Side-chain replacements in a nanobody against a Streptomyces helix-turn-helix regulator

A tryptophan, the only one in the target sequence, stood at the binding site on this helix-turn-helix transcriptional regulator from Streptomyces. Around it lay a phenylalanine, a leucine and several alanines, a nonpolar surface bordered by acidic residues and arginines. The binder was a nanobody of 122 residues.

Target sequence, possibly one domain of the protein: MIRSGGRGALSAPQAYALGHRLREVREEQGLTRGQAADAAALFPTWISQIEGGEIHDLETVRAYARALGARVTGPRVMGARTARVRRP

Starting nanobody: QVQLVESGGGLVQAGASLRLSCAASGSVSSDSVHIFGWYRQAPGKQRELVAAIVVASGAANYADSVKGRFTISRDRAKNMVYLQMNSLKPEDTAVYYCNFASIGPGYITRSWGQGTQVTVSS

In silico complex, binder last:
Amino acid sequence: MIRSGGRGALSAPQAYALGHRLREVREEQGLTRGQAADAAALFPTWISQIEGGEIHDLETVRAYARALGARVTGPRVMGARTARVRRP
Amino acid sequence: QVQLVESGGGLVQAGASLRLSCAASGSVSSDSVHIFGWYRQAPGKQRELVAAIVVASGAANYADSVKGRFTISRDRAKNMVYLQMNSLKPEDTAVYYCNFASIGPGYITRSWGQGTQVTVSS
Repeated sequence: MIRSGGRGALSAPQAYALGHRLREVREEQGLTRGQAADAAALFPTWISQIEGGEIHDLETVRAYARALGARVTGPRVMGARTARVRRP
Repeated sequence: QVQLVESGGGLVQAGASLRLSCAASGSVSSDSVHIFGWYRQAPGKQRELVAAIVVASGAANYADSVKGRFTISRDRAKNMVYLQMNSLKPEDTAVYYCNFASIGPGYITRSWGQGTQVTVSS
């Protein structure tokens, strides 16, 4: 697991999983990559790279996730509307 | 709030280099992700993002038109961000703006500098 408090790098599997999930969240919101990029102050190509798992910088991925209204709390947990399993 | 002051613009010949500077001052939330960007706007065109850097990690990206020629960097201790522009072309002529984005839970704020003119003659 990457150091979360140190703004560390994502592993390749983590980057892939988070990127794929963020693409789903963006598409569920009906946003193009250009629209999401404008909201996040990022390049549209950067959004494509994040969604493809090419970006391993946690802070960059977090910026995108926050712009979509999702939270990055760990590589397996997203703040998307329907991605969470409720816990007792 | 963050205030931004750009400097370093000017008139140069094609093939020359310039270094733009942006001094940032003010306060920011520690909860936010911070991104500096350089944008440019040529006459009659929309403002476009040229380079961006994530402050905490230093991760950077560029518009395709400037890759390999421009480098964004920051000095966290001095609250400065820079754009090194090499191999300048007439097509790079524009007003260049520094932008600071603060992306927090449920909000995004942006601050802009006044702009600095870069003119590249053939």

All structures, and all judgements of whether a replacement strengthened, weakened or maintained binding, were computed rather than measured. Residues are numbered sequentially along each chain, without an antibody numbering scheme.

In the starting model, the nanobody's first binding loop, CDR1, placed Val33 against target Arg62 and Ala63, and Ile35 against Leu42. CDR2 covered target Phe43, Trp46, Asp57, Glu59 and Thr60, with framework Leu49 also meeting Phe43. CDR3 reached target Asp38 through Ala41, along with Arg66 and Ala67. Each step was made on the running best and compared with it.

Step 1. When the binder took on I35F, its predicted engagement with the target was severely impaired. Ile35 of CDR1 had rested against target Leu42, whereas the variant could not be placed reliably. Phenylalanine is also nonpolar, so the likely difficulty was the size and shape of its ring.

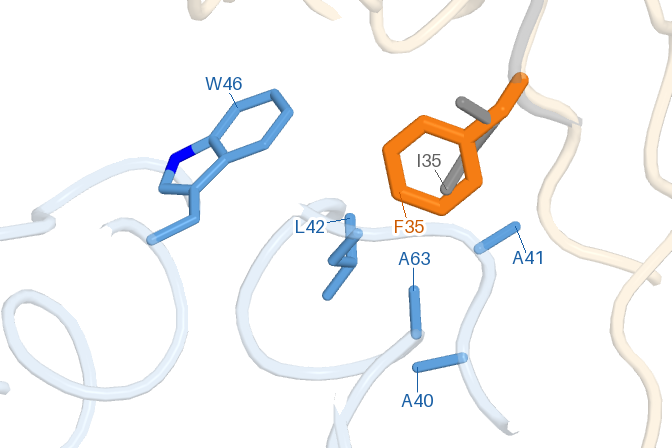
I35F is overlaid on the earlier pose near target Leu42 and Trp46, with the old side chain gray, the new one orange and target residues blue. Here and below, any dashes link polar atoms that lie close in one sampled model; only those that persist from model to model count as bonds in the text.

Step 2. With A52F, the binder was predicted to bind much less readily. Ala52 of CDR2 had only grazed target Phe43 and Trp46. Aromatic rings often pair well, but no dependable complex emerged, suggesting that the gap was too small for another ring.

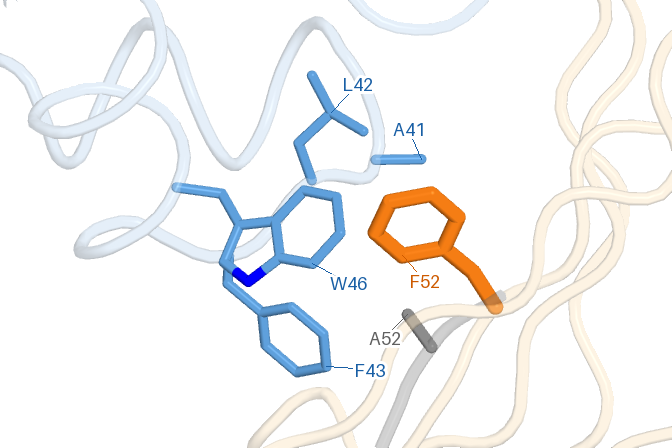
A52F is shown beside target Phe43 and Trp46.

Step 3. Under S32H and V54L, computed affinity went down. Binder Ser32 had brushed target Arg66, while Val54 had nestled against target Trp46, Glu59 and Thr60. The longer leucine may have crowded that patch, but the variant's placement was uncertain and neither replacement was tested alone.

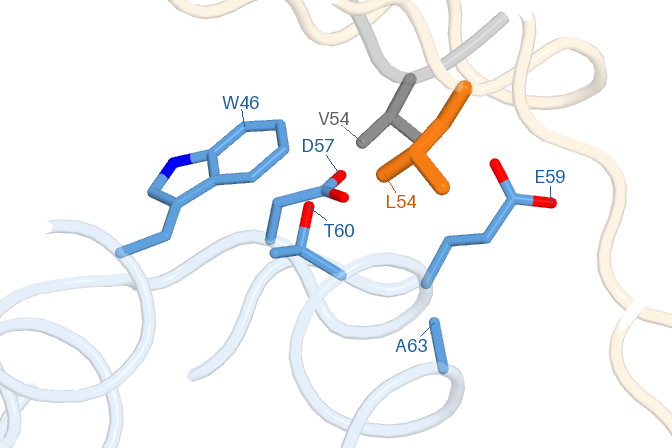
V54L is shown among target Trp46, Glu59 and Thr60.

Step 4. The variant with A56S and S57V was, by prediction, a far worse binder than the running best. In CDR2, Ala56 had lightly touched target Glu59, and Ser57 had hydrogen-bonded to target Asp57. Valine has no hydroxyl to offer a carboxylate, a plausible cause, although the paired change gave no trustworthy structure to confirm it.

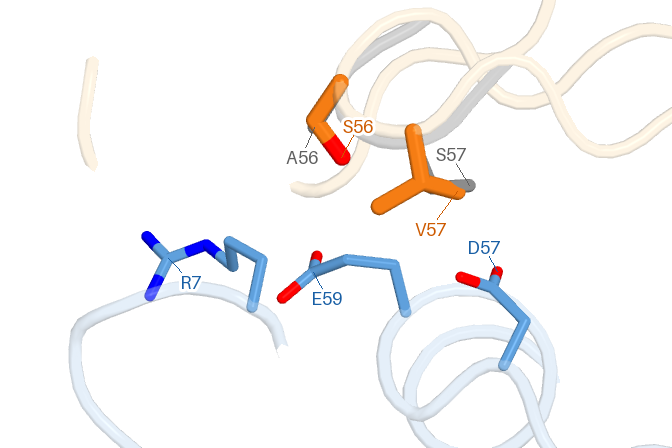
A56S and S57V are overlaid on the earlier pose near target Asp57 and Glu59.

Step 5. Modelled binding by the I35K variant trailed far behind that of the running best. The nonpolar contact with target Leu42 gave way to an uncertain arrangement. Lysine probably suffered from bringing a charge to a leucine and alanine surface that could not compensate it.

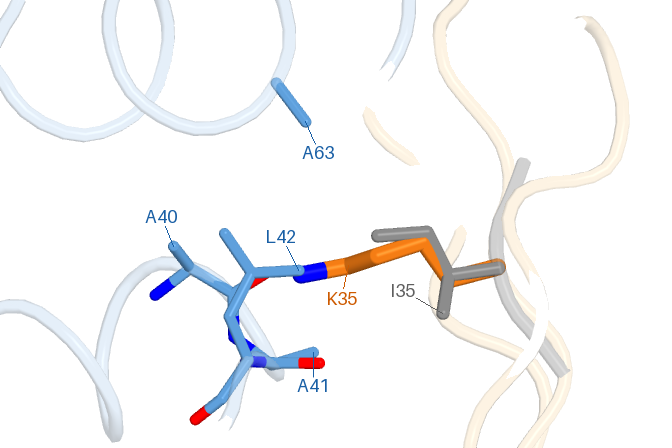
I35K is overlaid on the earlier pose near target Ala40, Ala41 and Leu42.

Step 6. Once the binder acquired I35P, its expected engagement was greatly weakened. No reliable complex was obtained. Proline may have reached target Leu42 poorly or distorted the binder's backbone. Together, the replacements of Ile35 suggested a need for an aliphatic side chain of about its size.

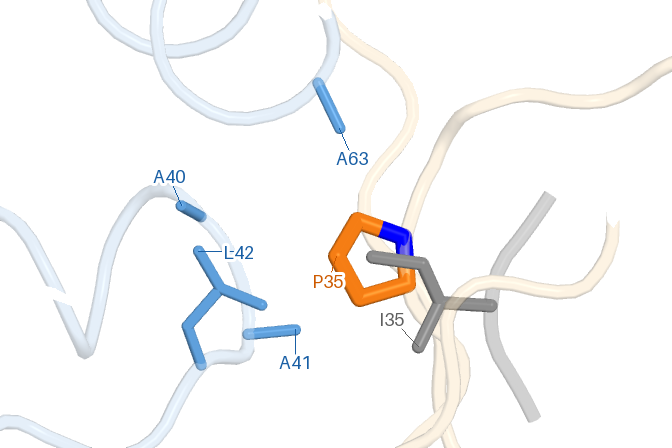
I35P is shown near target Ala41 and Leu42.

Step 7. Carrying N61V, the binder was computed to bind far less readily. Asn61 of CDR2 had lain against target Phe43 and Trp46, and the variant found no convincing position. Greater hydrophobicity was thus insufficient, perhaps because a flat amide fitted those rings better than a branched valine.

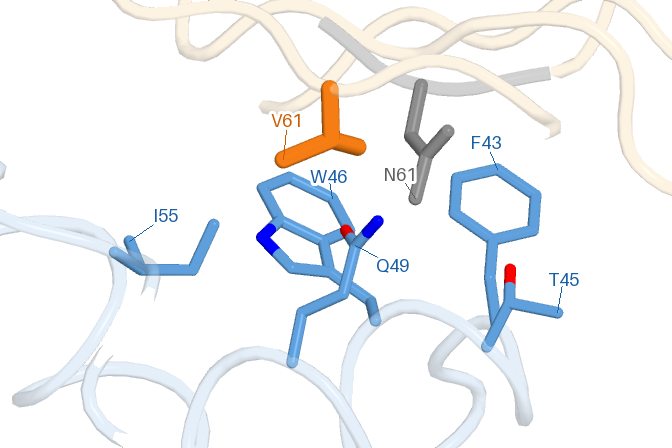
N61V is shown with target Phe43, Trp46 and Gln49.

Step 8. Under A59S, predicted affinity went up, and the replacement was carried forward. Both alanine and serine at this CDR2 position sat against target Asp57. A small hydroxyl group may have suited the acidic neighbour better, although no new hydrogen bond appeared to explain the gain.

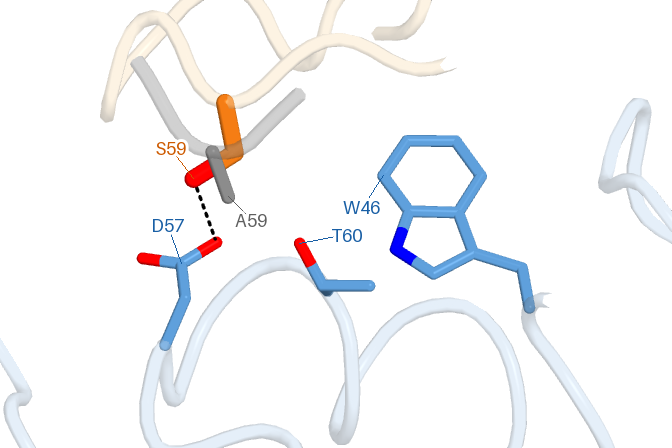
A59S is shown beside target Trp46, Asp57 and Thr60.

Step 9. The P105L variant was a far better binder than the running best in the calculation, and it was kept. Pro105 of CDR3 had contacted target Arg66, whereas leucine extended to Gly69, Ala70 and Arg71 as well.

The nanobody shifted, so that its Gly106 formed a backbone-to-backbone hydrogen bond with target Arg66 and its Ile35 gained target Ala41. In exchange, binder Leu49 left target Leu42, and binder Ile108 left Ala39 and Ala67. The benefit probably came from leucine's longer nonpolar reach, perhaps helped by release of proline's backbone constraint.

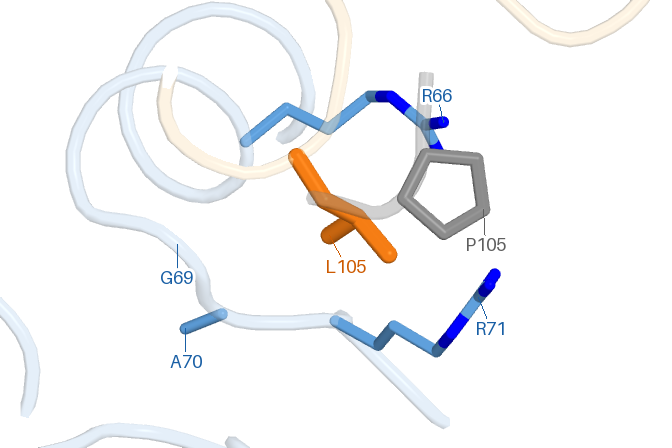
P105L is shown with target Arg66, Gly69, Ala70 and Arg71.

Step 10. Predicted binding by the variant with V28P and Y107G fell far short of the running best. Binder position 28 made no lasting contact in either form, and glycine lost the faint touch of Tyr107 on target Arg66. Binder Ile103 and Gly106 lost their backbone hydrogen bonds to Arg66, while the packing changes at Ile35, Leu49 and Ile108 from step 9 were reversed. Either replacement could have altered a loop's shape.

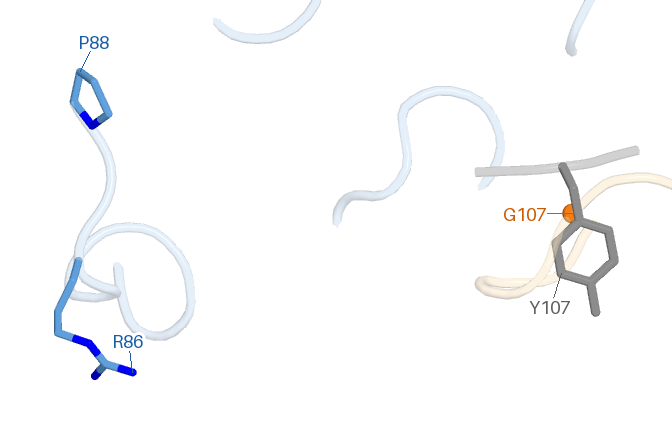
Y107G is shown near target Arg86 and Pro88.

Step 11. When the binder took on A56N and S59G, its modelled engagement was impaired. Ala56 and Ser59 had rested on target Glu59 and Asp57, respectively, and both contacts became marginal. Binder Ile35 also lost target Ala41, and Val54 lost Trp46. CDR2 seemed to sit more loosely, though the responsible replacement could not be identified.

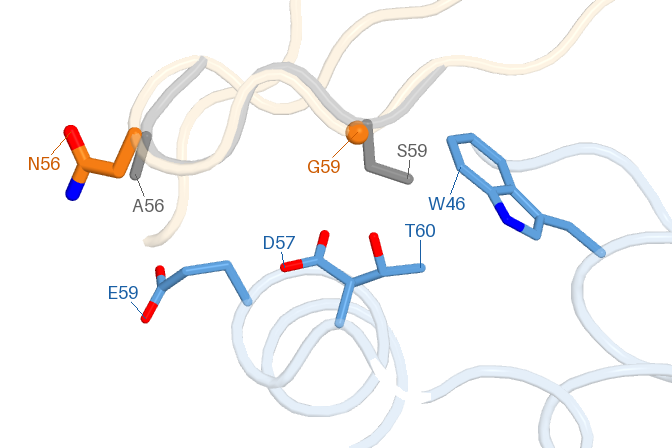
A56N and S59G are shown near target Trp46, Asp57 and Glu59.

Step 12. With L105V and Y107S, the binder was expected to bind much less readily. The shorter valine kept target Arg66, Gly69 and Arg71 but missed Ala70, and serine lost the light contact with Arg66. Binder Ile35 and Val54 again parted from target Ala41 and Trp46. Reduced reach, loss of the tyrosine ring, or both may have been responsible.

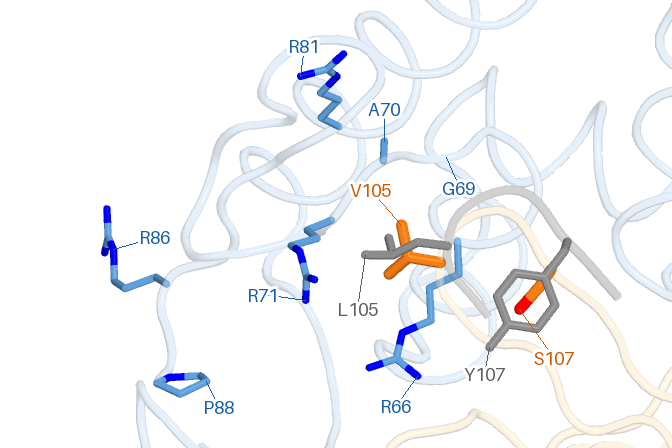
L105V and Y107S are shown with target Arg66, Gly69, Ala70 and Arg71.

Step 13. Under N61V, now made alongside Ser59 and Leu105, computed affinity went down sharply. Binder Asn61 had still lain against target Phe43 and Trp46, and valine again left the complex unresolved. Gains elsewhere had apparently not made this contact dispensable.

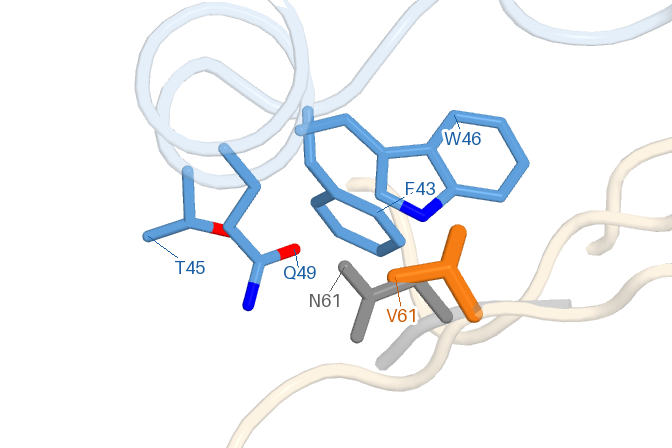
N61V is shown beside target Phe43, Thr45 and Trp46.

Step 14. The S32N variant was predicted to be about as good a binder as the running best, and was not adopted. Serine and asparagine both merely skimmed target Arg66, consistent with a peripheral role for this CDR1 position.

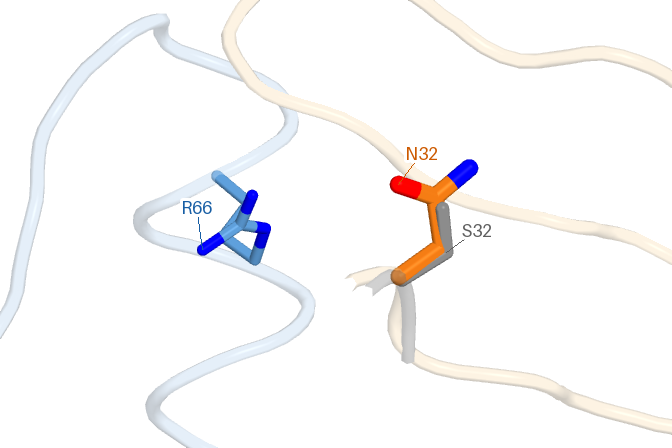
S32N is shown beside target Arg66.

Step 15. Computed binding by the variant with Y107I and R110N trailed that of the running best by a wide margin. Isoleucine lost the slight contact with target Arg66. Binder Arg110 had hydrogen-bonded to the backbone of target Asp38, whereas the shorter asparagine bonded to that of Ala39. New packing by binder Leu49 and Ala101 along target Ala40 to Leu42 did not compensate. Every removal of Tyr107 had fared badly, but always with a second replacement, so its importance remained unproven.

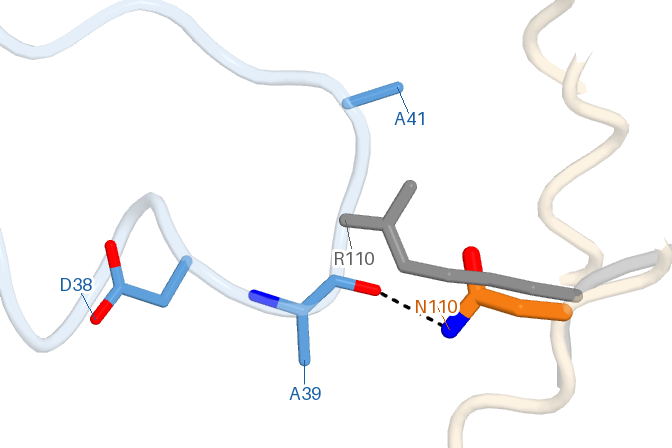
R110N is shown with target Asp38, Ala39 and Ala41.

Step 16. When the binder took on A52P and I108T, its predicted engagement was enhanced, and both were carried forward. Proline settled against target Phe43 and Trp46, which alanine had scarcely reached. Its compact ring plausibly filled a gap too tight for phenylalanine. In CDR3, threonine traded isoleucine's packing on target Ala41 for a hydrogen bond to the backbone of Ala39.

Elsewhere, binder Arg110 gained a salt bridge to target Asp38, and framework Leu49 and Ala63 met target Leu42 and Phe43, respectively, although binder Val54 lost Trp46. The credit could not be divided between the two replacements.

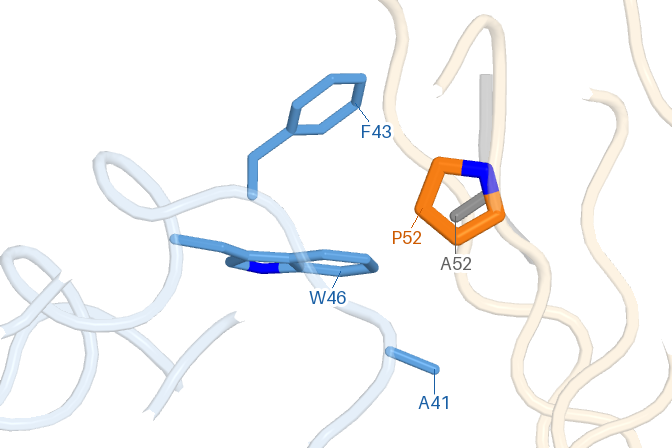
A52P is shown with target Ala41, Phe43 and Trp46.

Step 17. Bearing A56L, the binder was predicted to bind about as before, so alanine was retained. Leucine kept the contact with target Glu59 and added one with Arg7. Extra nonpolar bulk against these charged residues apparently offered little.

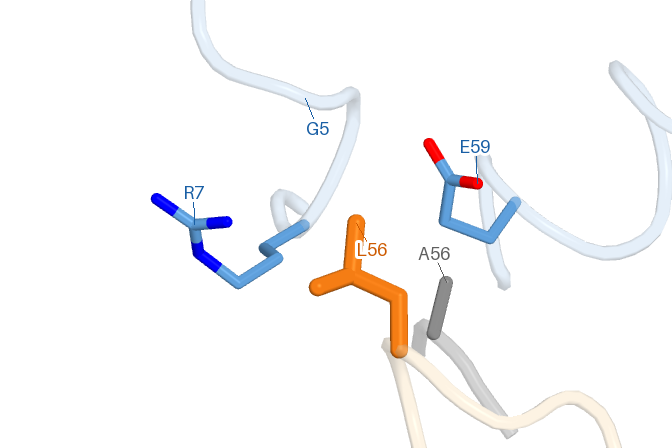
A56L is shown near target Arg7 and Glu59.

Step 18. Under V54Y, modelled affinity dropped steeply. Valine had fitted against target Glu59 and Thr60, while tyrosine exchanged Thr60 for target Ala63. Binder Ser57 gained a hydrogen bond to Glu59, but in CDR1, Val33 lost target Arg62 and Arg66, and Ile35 lost Leu42. The large ring probably displaced the neighbouring loop from the target.

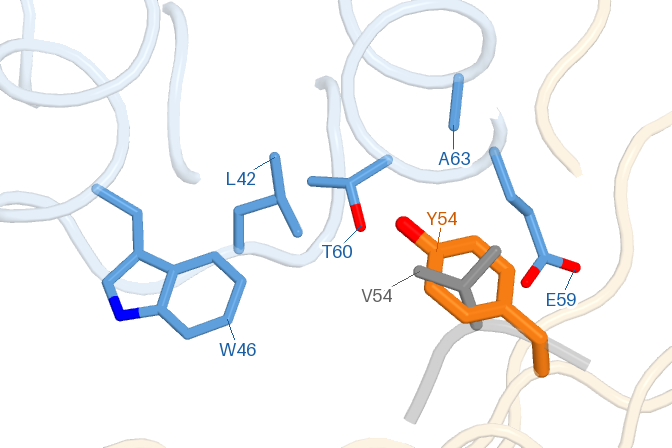
V54Y is shown among target Leu42, Glu59, Thr60 and Ala63.

Step 19. The D31L variant was computed to be roughly as good a binder as the running best, which stayed unchanged. Leucine gave up the salt bridge from binder Asp31 to target Arg66 but preserved the backbone hydrogen bond. The charge pair therefore seemed to contribute little, as is common for salt bridges exposed to water.

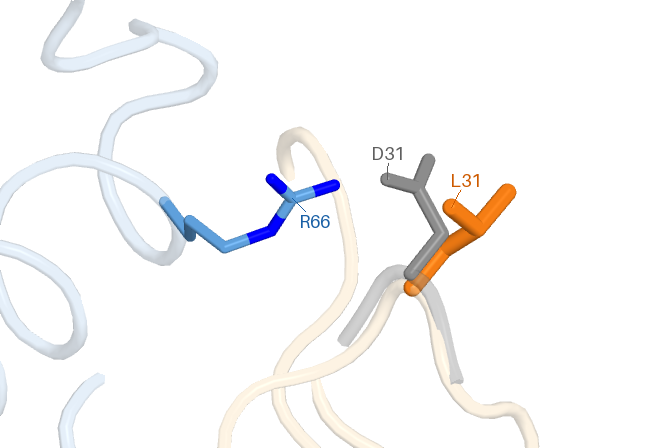
D31L is shown beside target Arg66.

The best design overall came from step 16 and combined A52P, A59S, P105L and I108T. It was predicted to bind far better than the starting nanobody, with a confidently modelled interface.

Final nanobody: QVQLVESGGGLVQAGASLRLSCAASGSVSSDSVHIFGWYRQAPGKQRELVAPIVVASGSANYADSVKGRFTISRDRAKNMVYLQMNSLKPEDTAVYYCNFASIGLGYTTRSWGQGTQVTVSS

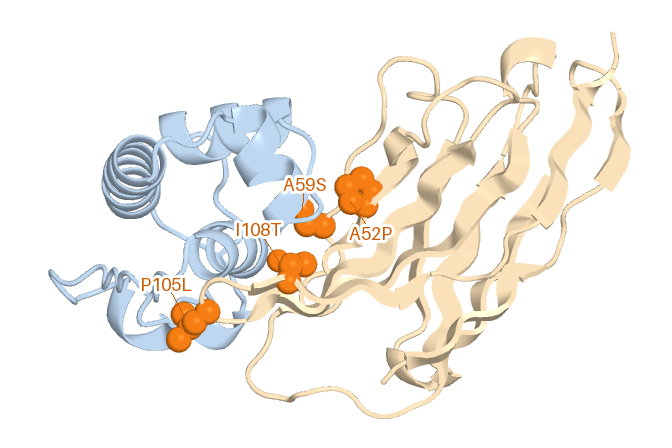
The whole final complex is shown with the target pale blue, the binder pale orange and the side chains that differ from the start as orange spheres.

Against this target, the predictions favored closely fitting side chains of modest size over the nonpolar patch. Binder Ile35 suited target Ala41 and Leu42, while Pro52 and Asn61 suited the rings of Phe43 and Trp46, with support from framework Leu49 and Ala63. Near target Asp57, they favored small hydroxyl-bearing residues at binder positions 57 and 59, and beside target Glu59 and Thr60, a compact Val54.

Around target Arg66, the preferred design used nonpolar packing by binder Val33 and Ile103 and backbone hydrogen bonds from positions 31 and 106. Binder Leu105, the clearest single gain, reached the target loop from Gly69 to Arg71. Polar Thr108 and positively charged Arg110 of the binder engaged target Ala39 and Asp38.

The predictions disfavored large aromatic rings at binder positions 35, 52 and 54, lysine or proline at 35, and valine at 61. Paired replacements also counselled caution in removing Ser57, Tyr107 or Arg110. Binder positions 31, 32 and 56 each tolerated a single replacement, but with no predicted gain in binding.